Interviewer: An arginine stands out on this target, a charge at the edge of a largely hydrophobic helical surface. The protein is a polymerase beta nucleotidyltransferase domain-containing protein, and the design is a 67-residue minibinder.

Target sequence: MITKDNNLKIMEIFYKEPNRASHIRELARETGLSSTGVIKIVKRLKKEGLLKSKKEKMVDEIRASLSSRFYMMKRLYNIFSLYECGIIEEIKNRYEEPDAIVLFGSYEKGTDTDKSDIDICVISRKETQLNTEKFARKLKRAVNIITLDIDKATDEFRNSIANGTILEGYAELIR

Starting binder: MKTLKEEALEALRLLIKGAKRKRQKKFYKEVYEFFKKAKSPFDKLMALIFLESFRSPVREALERLKK

Here is the predicted structure of the unmutated complex.
């Protein structure tokens, strides 16, 4: 349902490749939308501060704004994508309700690119394995899942995940 | 009748109040301010994205609001 939203179809292109330069016809081709529809959507997204454009060699070049507003929306989209692809439910099932699921790294900040991994820490004493390949294909990013017994973590690693966002559960990540 | 935006903002207020970690509380506050500025139809998309995320915390907050 949400993945069929036309604003989101356009924005996903820029979330996945934030430094991309594009044109109306390219966006229409990639989304399956009409050029008229894309023009309307791009105008709206520019008004919302998410996209920007300039004339380059007589053609409008469209880019992500890379504003704080763009990064906040990208962070929300990234978190939603983890739920929508099913990886969060799979973790909860395989770990039989872990103490916490923590998103950290560039994906949590929204600064990820197509070269970035998705970093997830699962706080649990249960050792298990989860095949991430199907989720990585859906997310277009490699997925790293680290299982952590919080009592055994180094201070450096605890500090690395302390700036993350807890998606499910609770754990004391910082002293 | 509550809109999706209003529902998301109410859930966020409870998540902010209940958050135990300063960083998590700050994140929810940033989301809250972001939603306040959103305009139609973009505000509906954002509300749906949020309400479909943080599944257990959001569900618990919405249940408390129905009391």
């Amino acid at each position: 349902m949400i993945t069929k939203d036309n604003n989101l179809k356009i924005m996903e292109i820029f979330y996945k490749e934030p430094n991309r330069a594009s044109h109306i016809r390219e966006l229409a081709r990639e989304t399956g939308l009409s050029s008229t529809g894309v023009i309307k959507i791009v105008k709206r997204l520019k008004k919302e501060g998410l996209l920007k454009s300039k004339k380059e060699k007589m053609v409008d070049e469209i880019r992500a704004s890379l504003s704080s507003r763009f990064y906040m929306m990208k962070r929300l989209y990234n978190i939603f994508s983890l739920y929508e692809c099913g990886i969060i439910e799979e973790i909860k099932n395989r770990y039989e309700e872990p103490d916490a699921i923590v998103l950290f790294g560039s994906y949590e900040k929204g600064t990820d690119t197509d070269k970035s991994d998705i970093d997830i820490c699962v706080i649990s004493r249960k050792e298990t394995q989860l095949n991430t390949e199907k989720f990585a294909r859906k997310l277009k990013r490699a997925v790293n899942i680290i299982t952590l017994d919080i009592d055994k973590a180094t201070d450096e690693f605890r500090n690395s995940i302390a700036n993350g966002t807890i998606l499910e559960g609770y754990a004391e990540l910082i002293r | 009748m509550k809109t999706l935006k209003e529902e998301a903002l109410e859930a966020l207020r409870l998540l902010i109040k209940g958050a135990k970690r300063k960083r998590q509380k700050k994140f929810y506050k940033e989301v809250y301010e972001f939603f306040k500025k959103a305009k139609s139809p973009f505000d509906k998309l954002m509300a749906l994205i949020f309400l479909e995320s943080f599944r257990s915390p959001v569900r618990e907050a919405l249940e408390r609001l129905k009391k």

How does the binder meet that arginine?

Designer: The target's Arg75 forms a salt bridge with binder Glu30, while the binder's second and third helices cover the hydrophobic surface nearby. All structures and outcomes here are computed, and none has been measured. Each trial is compared with the incumbent, the best design so far.

Interviewer: Does Lys37Gln/Phe54Trp make the binder stick better?

Designer: No, predicted binding is much worse. Binder Phe54 lies against the target's Ile79, Thr165 and Leu167, with a backbone hydrogen bond to Tyr83. Tryptophan keeps Ile79 and reaches Leu76 but loses the rest. Position 37 has no steady contact either way, so the bulkier ring is the likelier cause, though it isn't tested alone.

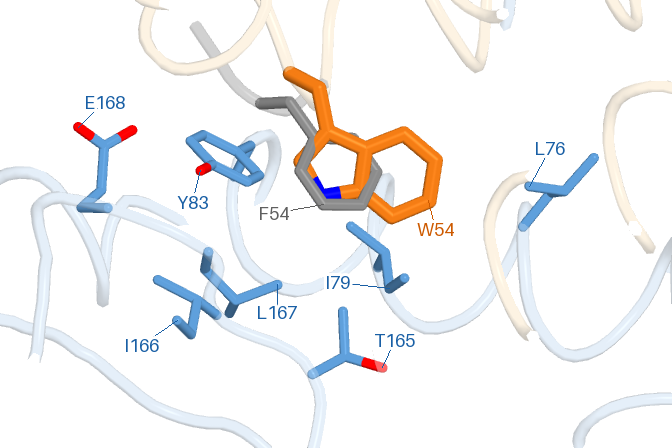
Phe54Trp near target Leu76, Ile79, Tyr83 and Leu167, with the old side chain gray, the new one orange and target residues blue. Here and below, any dashes link polar atoms that lie close in one sampled model; only those that persist from model to model count as bonds in the text.

Interviewer: Is binding impaired by Phe34Trp/Leu45Ala?

Designer: Yes, severely, in the prediction. Binder Phe34 spans the target's Arg69, Met72, Met73 and Leu76, whereas tryptophan retains only Met73. Binder position 45 still touches target Asp5 as alanine. A poorly fitting ring could explain the decline, but so could the shortened leucine.

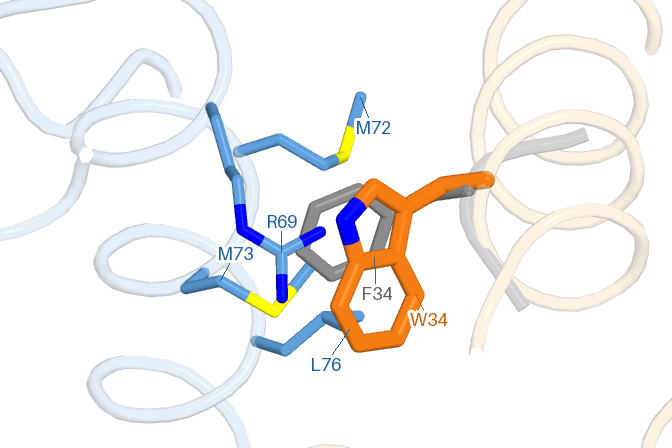
Phe34Trp beside target Arg69, Met72, Met73 and Leu76.

Interviewer: Should I expect Phe42Trp to boost binding?

Designer: No, expect a steep decline. Binder Phe42 nestles among the target's Asn7, Leu45, Glu48 and Leu50. Tryptophan trades Leu45 and Glu48 for Leu8, Met11 and Met73, and farther away binder Phe54 loses target Thr165 and Leu167. I infer that accommodating the larger ring disturbs the fit elsewhere.

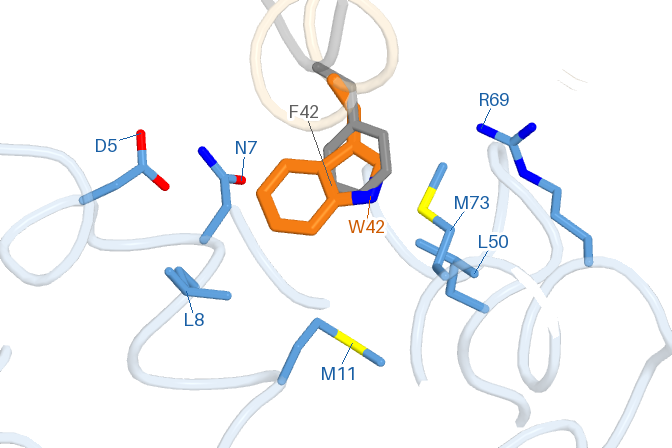
Phe42Trp among target Asn7, Leu8, Met11, Leu50 and Met73.

Interviewer: Is the Phe54Gly variant a stronger binder than the incumbent, or a weaker one?

Designer: A far weaker one, as modelled, and it cannot be placed reliably on the target. Glycine removes the ring that meets target Ile79, Thr165 and Leu167, probably leaving a hydrophobic gap, and may also loosen the binder's helix.

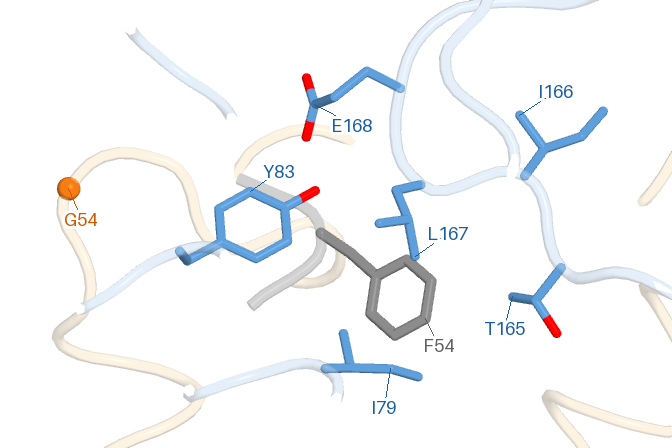
Phe54Gly, laid onto the earlier design's pose, near target Ile79, Tyr83, Thr165 and Leu167.

Interviewer: Does Arg23His/Ser53Gly improve the binder's hold?

Designer: Yes, predicted binding improves, and this becomes the incumbent. Binder Arg23 forms a salt bridge with target Glu108 but sits close to the like-charged Arg75. Histidine hydrogen-bonds to Glu108, keeps the bond to the Asn163 backbone and adds contact with Gly164. Binder Ser53 rests against target Tyr83, which glycine only grazes. Relief of charge repulsion is plausible, but neither edit can take the credit alone.

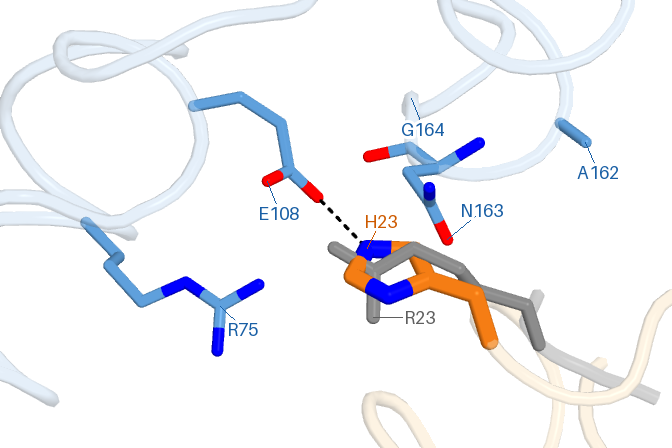
Arg23His near target Arg75, Glu108, Asn163 and Gly164.

Interviewer: Does Pro57Met impair binding?

Designer: Not at all; the prediction is enhanced binding, so Met57 joins His23 and Gly53 in the incumbent. Both proline and methionine touch target Leu167, and binder Phe27 regains a contact with target Ile79. The contacts explain little beyond that. Perhaps a flexible hydrophobic side chain fits better, or removing proline eases the binder's third helix.

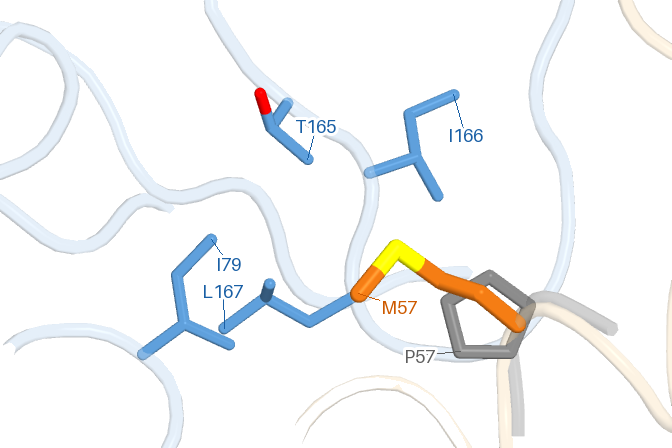
Pro57Met near target Ile79, Thr165, Ile166 and Leu167.

Interviewer: Is a boost likely from Ile49Leu?

Designer: No, expect a decline. Binder Ile49 contacts the target's Ile2, Leu8, Leu76 and Phe80, while leucine holds only Ile2 and Phe80. The side chains are equal in size, but isoleucine branches nearer the backbone, and that shape seems to suit this hydrophobic cluster.

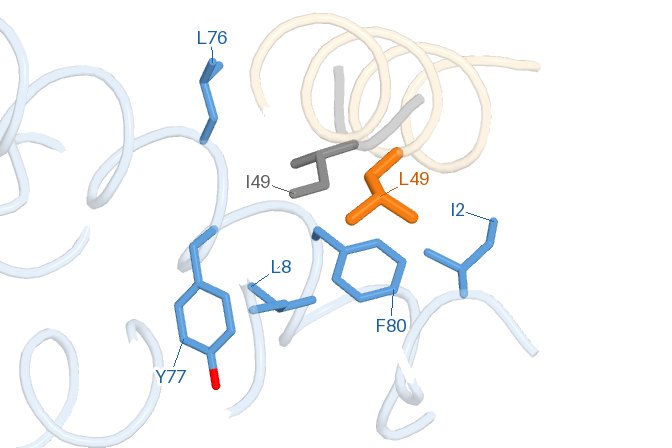
Ile49Leu among target Ile2, Leu8, Leu76, Tyr77 and Phe80.

Interviewer: Which describes Arg21Asp/Ile49Leu, stronger or weaker than the incumbent?

Designer: Weaker, by the prediction. From a binder loop, Arg21 hydrogen-bonds to the target backbone at Ile161, Ala162 and Gly164. Aspartate is short, cannot donate those bonds, and only brushes Ala162 and Ile174. Binder Leu49 keeps just target Phe80. Since Ile49Leu is unfavorable by itself, the cost of losing the arginine remains unclear.

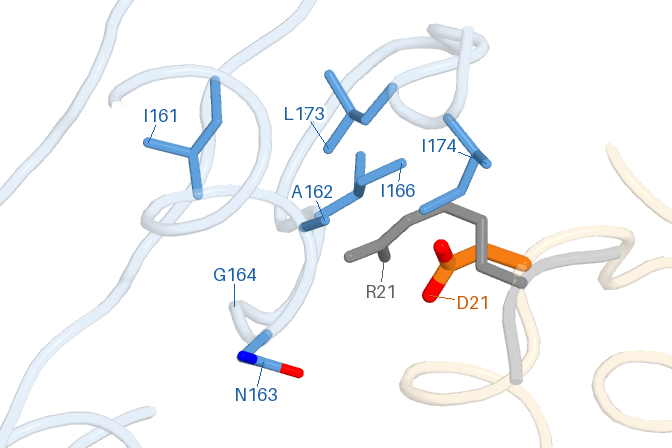
Arg21Asp near target Ile161, Ala162, Gly164 and Ile174.

Interviewer: Would Phe27Leu/Phe54Met make the binder stick better?

Designer: No, computed binding is much worse. Binder Phe27 lies against target Arg75 and Ile79, and leucine keeps only Arg75. In the incumbent, Phe54 contacts target Leu76 and Ile79, while methionine shifts to Tyr83. Both positions thus let go of Ile79, which may matter, though their shares can't be separated here.

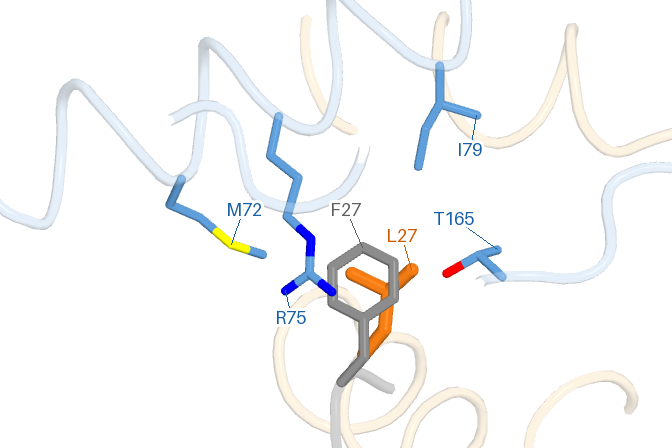
Phe27Leu near target Met72, Arg75, Ile79 and Thr165.

Interviewer: Is binding impaired by Phe27Val/Arg64Trp?

Designer: Yes, heavily in the prediction, with no dependable binding arrangement to inspect. Valine is probably too short to replace the ring against target Arg75 and Ile79. Binder Arg64 only skims target Tyr170, but a bulky tryptophan there could contribute too.

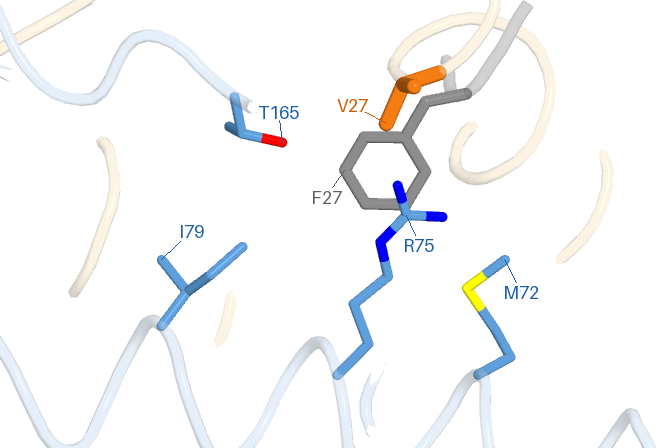
Phe27Val near target Met72, Arg75, Ile79 and Thr165.

Interviewer: Should I expect Gln24Asn/Ile49Leu to strengthen binding?

Designer: No, expect it to weaken. Binder Asn24 preserves glutamine's hydrogen bond to the target's Ile166 backbone and its contact with Thr165, though it no longer nestles against Ile166. Binder Leu49 picks up target Tyr77 but again misses Leu8 and Leu76, consistent with its earlier predicted penalty.

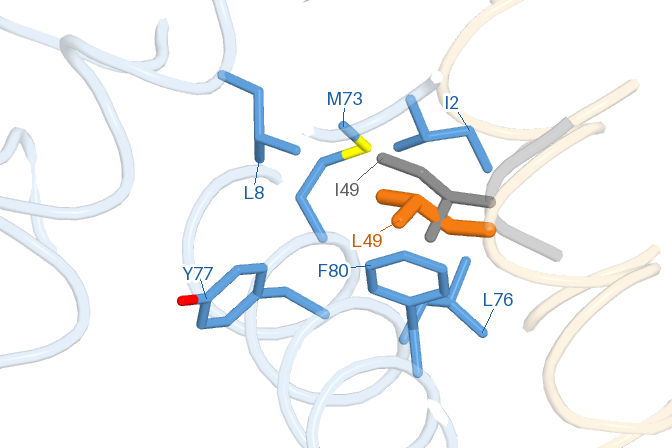
Ile49Leu beside target Ile2, Leu8, Leu76, Tyr77 and Phe80.

Interviewer: Is Leu48Val/Met57His a stronger binder or a weaker one?

Designer: It is predicted to be much weaker. Binder Leu48 touches target Ile2, whereas the shorter valine has no steady partner. Binder His57 keeps the contact with target Leu167 and adds hydrogen bonds to the Ile166 and Leu167 backbone. Those new bonds don't rescue the variant, and either edit could be responsible.

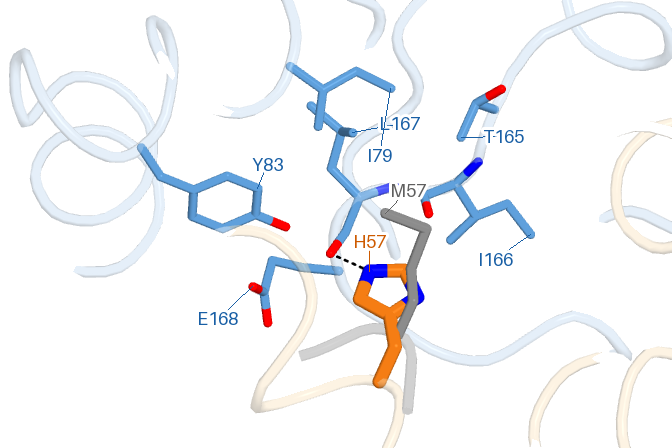
Met57His near target Tyr83, Ile166, Leu167 and Glu168.

Interviewer: Does Gln24Asn alone make the binder stick better?

Designer: No, predicted binding stays roughly where it was, and the incumbent keeps glutamine. The shorter amide still bonds to the target's Ile166 backbone and touches Thr165, so the other contact with Ile166 appears dispensable. That points to Ile49Leu as the cause of the paired variant's decline.

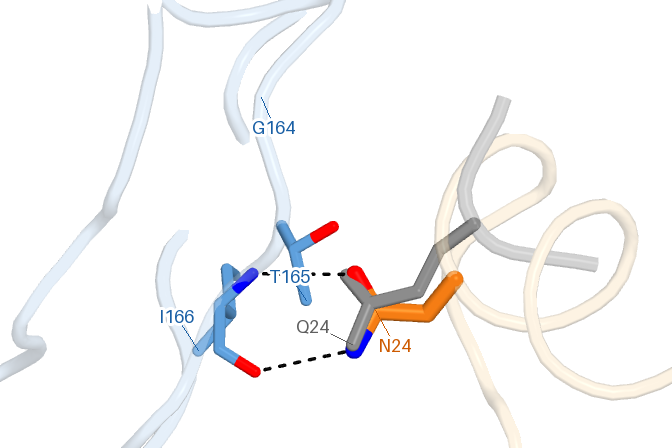
Gln24Asn beside target Gly164, Thr165 and Ile166.

Interviewer: Does Phe54Met by itself impair binding?

Designer: Yes, modelled binding drops sharply. Where phenylalanine meets target Leu76 and Ile79, methionine only glances off Ile79. Hydrophobicity alone seems insufficient, and taken with the glycine and tryptophan variants, this suggests a need for a flat ring of phenylalanine's size. It also means this edit could account for the Phe27Leu/Phe54Met result.

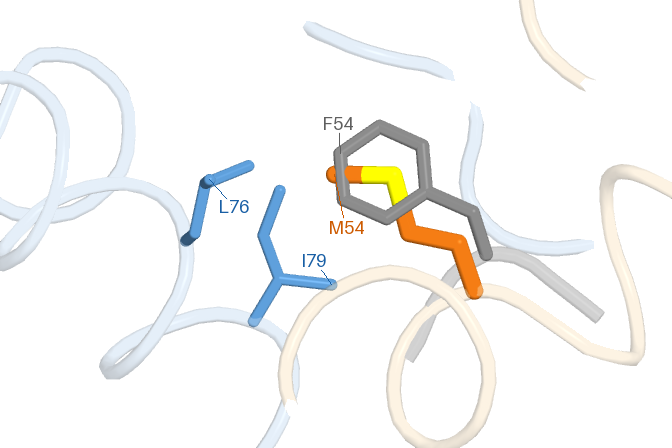
Phe54Met beside target Leu76 and Ile79.

Interviewer: Should I expect a boost from Lys20Leu/Glu60Lys?

Designer: No, expect a large decline. Binder position 20 touches target Tyr170 as either lysine or leucine. Binder Glu60 has only slight contact with target Gly169 and Tyr170, while lysine settles against Tyr170. These contacts don't explain the result.

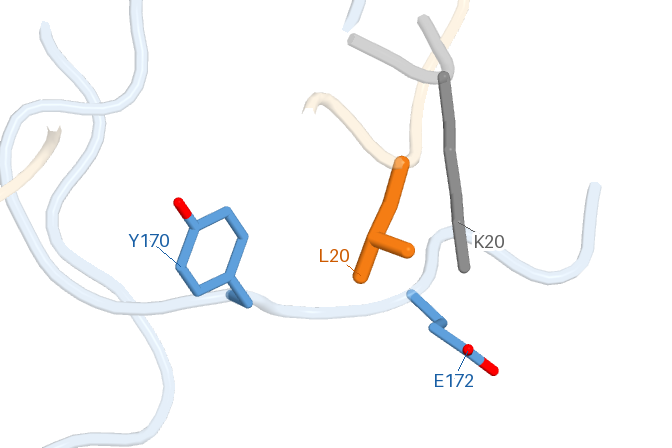
Lys20Leu near target Tyr170 and Glu172.

Interviewer: Which design comes out best overall?

Designer: The one carrying Arg23His/Ser53Gly/Pro57Met. Its predicted binding is far better than the starting design's, and its interface is modelled with confidence.

Final binder: MKTLKEEALEALRLLIKGAKRKHQKKFYKEVYEFFKKAKSPFDKLMALIFLEGFRSMVREALERLKK

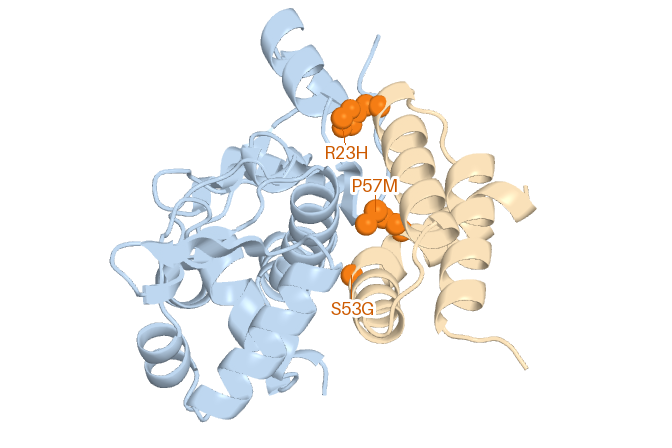
The final complex, with the target pale blue, the binder pale orange and the side chains that differ from the start as orange spheres.

Interviewer: What does this target want from a binder?

Designer: The predictions favor closely fitted hydrophobic side chains. The clearest cases are binder Phe54 against target Leu76 and Ile79, Phe42 between target Asn7 and Leu50, and Ile49 among target Ile2, Leu8, Leu76 and Phe80. Methionine is favored over proline at binder position 57, beside target Leu167. Binder Phe27, Phe34 and Leu48 also look worth keeping, though they change only in paired edits.

Around that core, the favored design has polar groups that reach the target backbone: Arg21, His23 and an amide at position 24, where glutamine and asparagine both serve. It pairs Glu30 with target Arg75 and, in a combination that includes Gly53, has histidine replacing the arginine near that positive charge. The predictions argue against enlarging the interface phenylalanines to tryptophan, giving up the ring at position 54, exchanging Ile49 for leucine, or combining Lys20Leu with Glu60Lys.